# Editing a nanobody against an acetyltransferase domain-containing protein

Target, an acetyltransferase domain-containing protein (possibly one domain of it): MKEEFIYHKADDHTSIMTSNGEGICHVAIDKIEKSCAYIYDVSVEEKHRRKGYGNKLIEEAENVARNLGANVVSLLAEKDKFTVDWYKRKGYKPLFSDEKYITLYKNI

Starting binder, a 115-residue nanobody (VHH): QVQLQESGGGLVQAGGSLRLSCAVSGISVGPSYMYWYRQAPGKQRELVAIIVGSFVTKYADSAKGRFTISRDNTKNTVYLQMDNLKPEDTAVYYCNAQRGLRQYWGQGTQVTVSS

The predicted pose of the binder on its target:
Amino acid sequence: MKEEFIYHKADDHTSIMTSNGEGICHVAIDKIEKSCAYIYDVSVEEKHRRKGYGNKLIEEAENVARNLGANVVSLLAEKDKFTVDWYKRKGYKPLFSDEKYITLYKNI
Amino acid sequence: QVQLQESGGGLVQAGGSLRLSCAVSGISVGPSYMYWYRQAPGKQRELVAIIVGSFVTKYADSAKGRFTISRDNTKNTVYLQMDNLKPEDTAVYYCNAQRGLRQYWGQGTQVTVSS
């Protein structure tokens, strides 16, 4: 068995996990206005960071969002330079921020 | 058409508890990013808590271990349970929702914690 991702579809979101269990995120779409999807809780185990799992995970979350009908995604990230720069390299732009978190978006 | 209405604020003794409610219309709270912020006199508005989906919660350091954000999708309402309140928690508390790329704010509810 070697599918790259495992999916769990709940009533209000889809969870996307890497098959080795070390990366996860969630995708939700507004049931009323489906042009925007939300990606949340993107997590990759520290020892596997910088091995491309985060890139693949966010790309798959964007694909899931697109398949649900969204043309924009938004996510919440910790407001540290490494994390923010990583999302900016993926094409995300800042939307809102506070002292601890930043909301980013990307047209897909 | 999106409206957020906070309630449940008031005066409470230090060590006490309050539960704030944010009734939401015009959007579903389920998939949206829902926030509690607060603003004390003379200070900037600061994050208290975030809930996303049915299970992802995040808290400011000042709120961890004392405050709990939750939601009830059937009532389209978000809650902030505040325990072990301190005078430093005195502020106007605001509910905020993100829909798409827009943020929406309630009018706020005053919480006053007496020593």

The site spanned target strands bearing Y38, Y40, L76 and Y101, along with nearby loops rich in charged residues. All three binder CDRs and part of the framework touched it. Residues are numbered sequentially along each chain, not by an antibody scheme. All structures and binding effects here were computed, and none was tested experimentally.

## 1. R102->F

Binder R102, in CDR3, had no stable contact with the target. Predicted affinity was essentially unchanged, and the starting design remained the current lead. F102 found no lasting partner either, suggesting that this position contributed little.

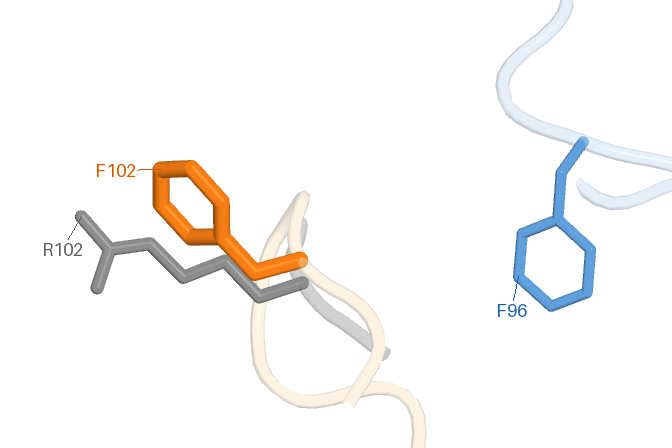
R102->F near target F96, with the old side chain in gray, the new one in orange and target residues in blue. Here and below, any dashes link polar atoms that lie close in one sampled model; some don't hold up in repeat predictions, and the text doesn't count them.

## 2. I50->T and G53->P

In the binder's CDR2, I50 rested against target L76 and Y101, while G53 grazed target Y40. The variant was far less likely to bind, by the model, and was dropped. It had no reliable pose. Threonine may have weakened a hydrophobic contact, or proline may have distorted the loop.

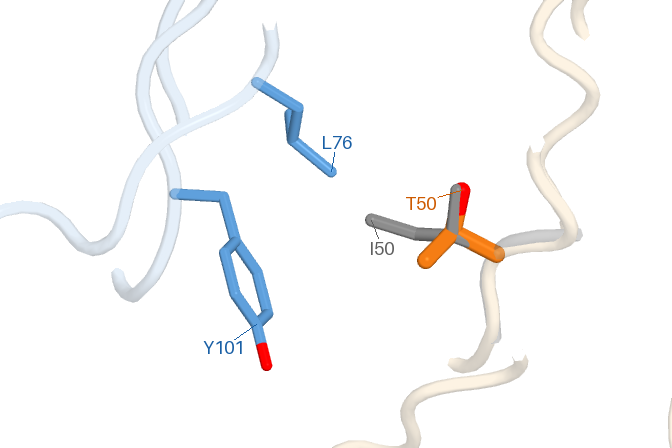
I50->T overlaid on the earlier design's pose, with target L76 and Y101.

## 3. I50->M and S54->T

This variant again replaced binder I50, the partner of target L76 and Y101, along with CDR2 residue S54, which brushed target D12 and H13. Predicted affinity fell sharply, and neither edit was kept. The model could not place the binder with confidence. Methionine is hydrophobic but unbranched, so shape may matter at 50, though T54 could equally have been responsible.

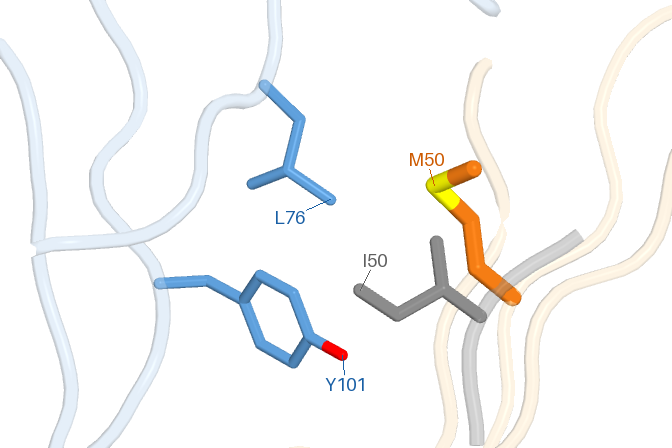
I50->M beside target L76 and Y101.

## 4. Y33->F and V56->Y

Binder Y33, in CDR1, packed against target Y38, L75 and L76 and hydrogen-bonded to the backbone of I39 and L76. Binder V56, in CDR2, touched target Y40 and D41. The variant was expected to be a much stronger binder and became the current lead.

F33 gave up the hydrogen bonds but added packing against target S74 and T103, while Y56 kept valine's partners. Losing the hydroxyl may have let ring 33 settle better against the strands, and the larger residue at 56 may have covered more surface. Their contributions could not be separated.

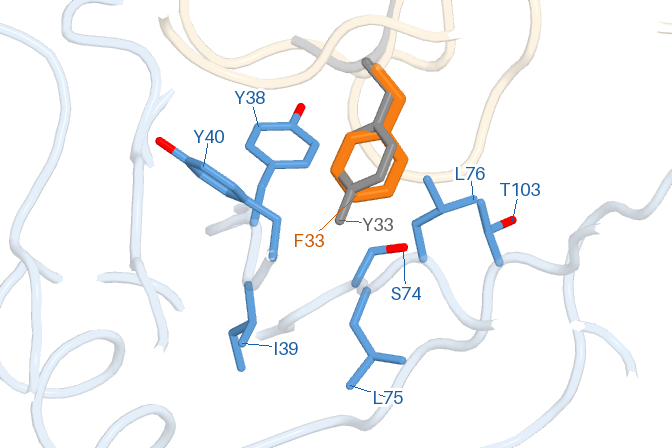
Y33->F among target Y38, I39, Y40, S74, L75, L76 and T103.

## 5. S54->P

Binder S54 lay at the edge of contact with target D12 and H13. With proline there, predicted affinity dropped steeply, and the current lead stood.

P54 packed against target D12 and Y40, but binder Y56 lost Y40 and binder R71 lost its salt bridge to D12. The stiffer loop may have fitted poorly with the rest of this binder, although the mixed gains and losses gave no clear explanation.

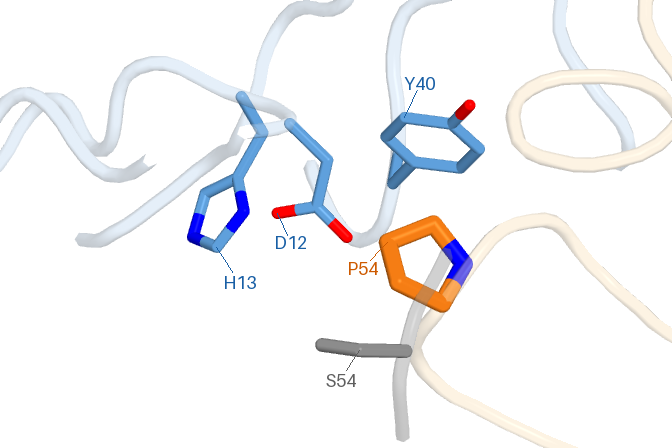
S54->P with target D12, H13 and Y40.

## 6. Y56->T

The ring of binder Y56 lay against target Y40 and D41. The variant was expected to be a weaker binder and was set aside. T56 hydrogen-bonded to D41 but no longer packed against either residue, so a small polar side chain apparently could not replace the ring's surface.

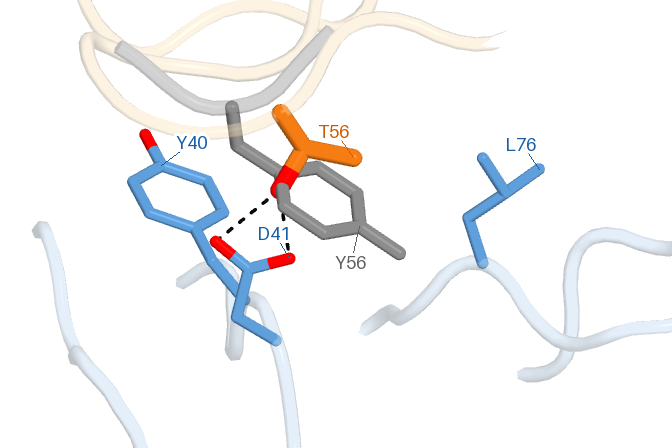
Y56->T near target Y40, D41 and L76.

## 7. P31->T

Binder P31, in CDR1, sat against target I29, D30 and Y38. By the model, the variant was much less likely to bind, and it was not kept.

T31 touched target D12 and K31 instead. Binder F33 gained target Y40 but lost S74 and T103. In this background, removing proline seemed to pull CDR1 away from its earlier seat.

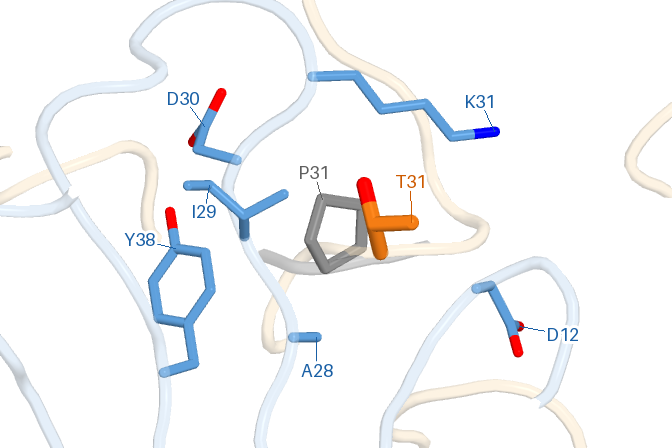
P31->T with target D12, I29, D30, K31 and Y38.

## 8. G100->V

Binder G100, in CDR3, hydrogen-bonded to target Y38 through its backbone. Predicted affinity fell a long way, and the edit was discarded. No dependable pose emerged. Glycine needs little room and allows unusual backbone angles, and valine probably failed on one or both points.

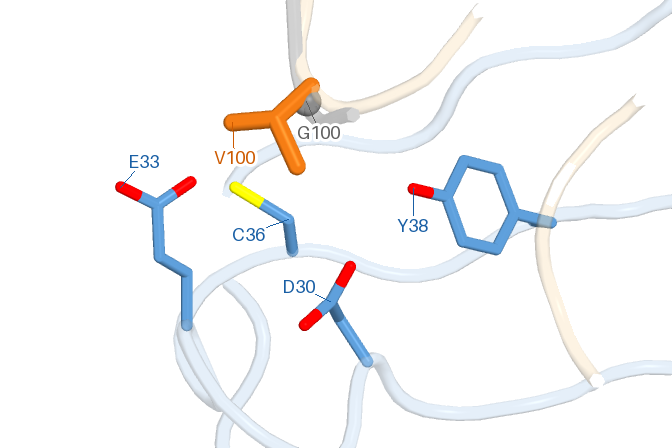
G100->V near target D30, E33, C36 and Y38.

## 9. P31->T and G100->V

These edits together replaced binder P31, which touched target I29, D30 and Y38, and binder G100, with its backbone bond to Y38. The variant was expected to be a far weaker binder, leaving the current lead in place. As with V100 alone, the pose was unresolved, so T31 apparently offered no rescue.

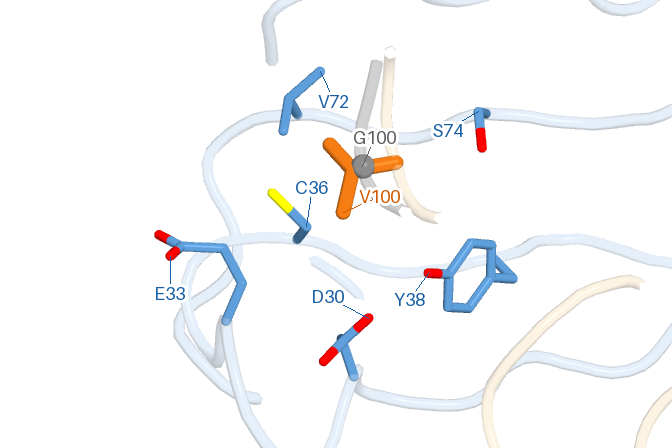
G100->V with target D30, E33, C36, Y38, V72 and S74.

## 10. P31->T and S54->P

Binder P31 packed against target I29, D30 and Y38, while binder S54 only skimmed target D12 and H13. Predicted affinity rose, and this variant became the current lead, even though each edit alone had been strongly unfavorable.

T31 now packed against target K31 and Y38 and made a backbone hydrogen bond to Y40. P54 lay against target H13 and Y40, and binder S28 reached target K31. The gain came despite losing the salt bridge from binder R71 to target D12. CDR1 and CDR2 met around Y40, so each loop's adjustment may have accommodated the other's.

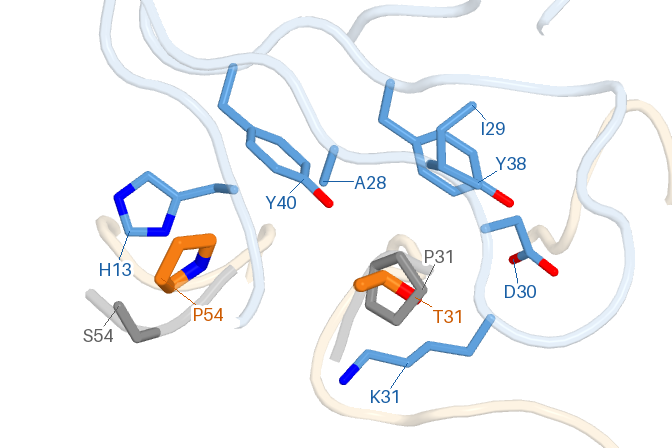
P31->T and S54->P with target H13, I29, D30, K31, Y38 and Y40.

## 11. T31->A and F33->Y

Binder T31 touched target K31 and Y38 and bonded to Y40, while binder F33 packed against target Y38, Y40, S74, L75 and T103. The model rated the variant far less likely to bind, and both edits were dropped.

A31 made only glancing contact with target I29 and Y38. Y33 recovered its hydrogen bonds to the target backbone but lost Y40, S74 and T103. Those bonds apparently did not repay the lost packing, though either edit could have driven the decline.

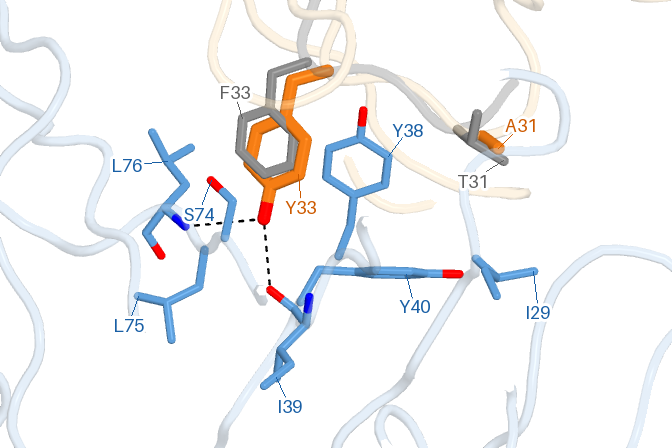
F33->Y and T31->A with target I29, Y38, I39, Y40, S74, L75 and L76.

## 12. G53->N and Y56->L

In the current lead, binder G53 scarcely reached target Y40, and binder Y56 packed against target D41. Predicted affinity fell, so the variant was not adopted. N53 gained packing against Y40, but L56 nearly lost D41. This was consistent with a preference for tyrosine at 56, although replacing the flexible glycine may also have carried a cost.

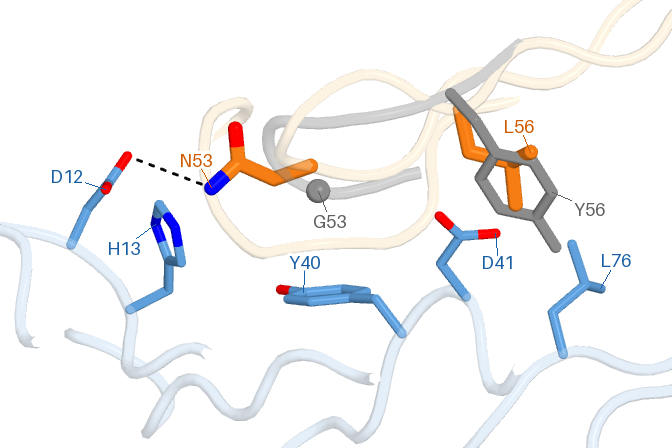
Y56->L and G53->N near target D12, H13, Y40 and D41.

## 13. Y56->F and R99->K

Binder Y56 rested on target D41. Binder R99, in CDR3, packed against target D30 and formed a salt bridge with E33. The variant was expected to be a much weaker binder, and the current lead was retained.

F56 touched target Y40 and D41, and K99 kept the salt bridge but left D30. Elsewhere, binder T31 lost its hold on target Y38 and Y40. These conservative edits may thus have unsettled CDR1, but the contacts did not show which was responsible.

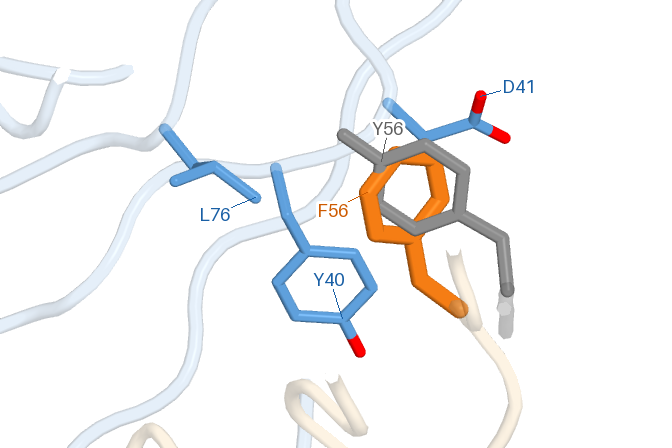
Y56->F beside target Y40, D41 and L76.

## 14. T31->E and F55->Y

Binder T31 contacted target K31, Y38 and Y40, and binder F55, in CDR2, packed against target H13 and H26. Predicted affinity fell heavily, and neither edit went forward.

The binder shifted its pose. E31 touched only target K31, with no salt bridge despite the opposite charges, and Y55 had no persistent contact. Binder F33 also lost target S74 and L75. Either the added charge or the added hydroxyl may have dislodged the central packing.

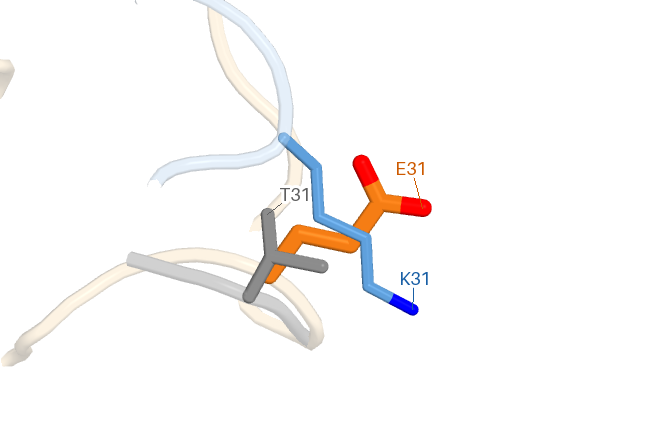
T31->E beside target K31, with the old binder overlaid on the new pose.

## 15. I50->V and G100->P

Binder I50 packed against target L76 and Y101, and the backbone of binder G100 bonded to target Y38. This variant was much less likely to bind, by the model, and was abandoned. It yielded no trustworthy pose. Proline restricts the backbone and lacks an amide hydrogen, making it a plausible cause, but the shorter V50 may also have loosened the packing.

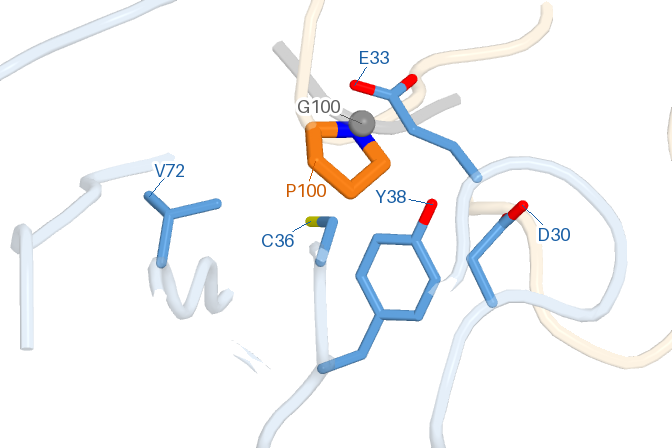
G100->P overlaid on the earlier design's pose, with target D30, E33, C36, Y38 and V72.

## 16. V52->Y

Binder V52, in CDR2, packed against target Y40. The variant was expected to be a stronger binder and became the current lead.

Y52 hydrogen-bonded to target D41 and packed against D41 and L76. Binder F33 regained target L76, and binder Y56 gained packing and a hydrogen bond with target H26. Tyrosine probably suited this spot because it offered a ring to the leucine and a hydroxyl to the aspartate.

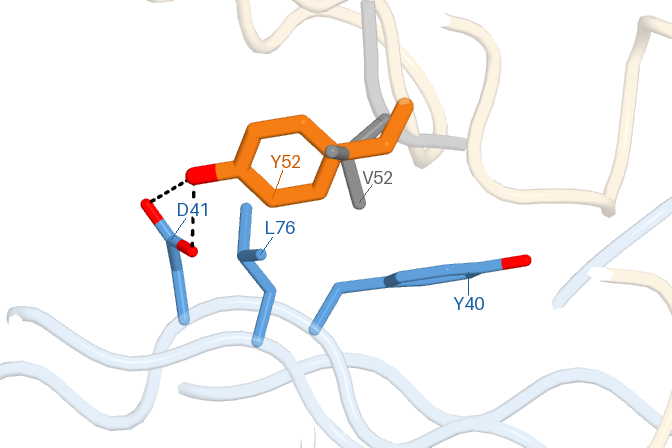
V52->Y with target Y40, D41 and L76.

## The final design and what the target favors

The best design carried P31->T, Y33->F, V52->Y, S54->P and V56->Y. Its interface was modeled with confidence, and its predicted affinity was far above that of the start.

Final binder: QVQLQESGGGLVQAGGSLRLSCAVSGISVGTSFMYWYRQAPGKQRELVAIIYGPFYTKYADSAKGRFTISRDNTKNTVYLQMDNLKPEDTAVYYCNAQRGLRQYWGQGTQVTVSS

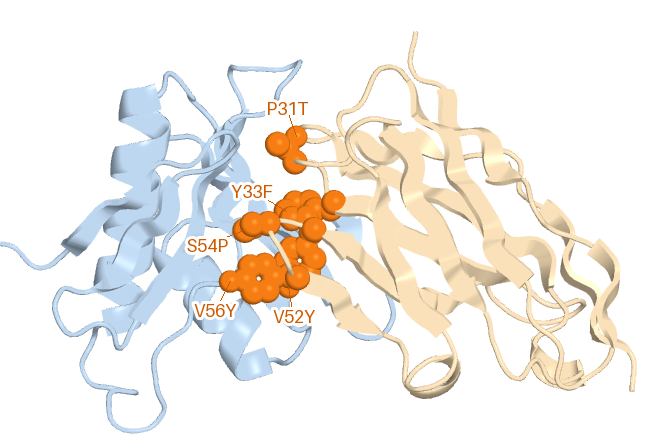
The final complex, with the target in pale blue, the binder in pale orange and the side chains changed from the start as orange spheres.

The predictions favor broad packing across the target's strands, with hydrogen bonds added where they preserve that packing. The best design placed phenylalanine at binder 33 against target Y38, Y40 and S74 to L76, and isoleucine at 50 against L76 and Y101. Tyrosines at binder 52 and 56 covered target D41 and bonded to D41 and H26, respectively. Binder T31 and P54, flanking target Y40, were favored only as a pair.

In CDR3, the predictions favor glycine at 100, with its backbone bonded to target Y38. Around it, binder Q98 bonded to target S74 and T103, R99 paired with E33, and L101 packed against V72, L95 and Y105. Binder Y37, L47 and D61 engaged the target's D98 to Y101 stretch. Of these supporting residues, only R99 was edited.

The model argues against valine at binder 100 and a small polar residue at 56. It also disfavored every variant with a replacement at 50, alanine or glutamate at 31, tyrosine at 55, lysine at 99 or proline at 100, though each of those edits came with another and none could be blamed alone.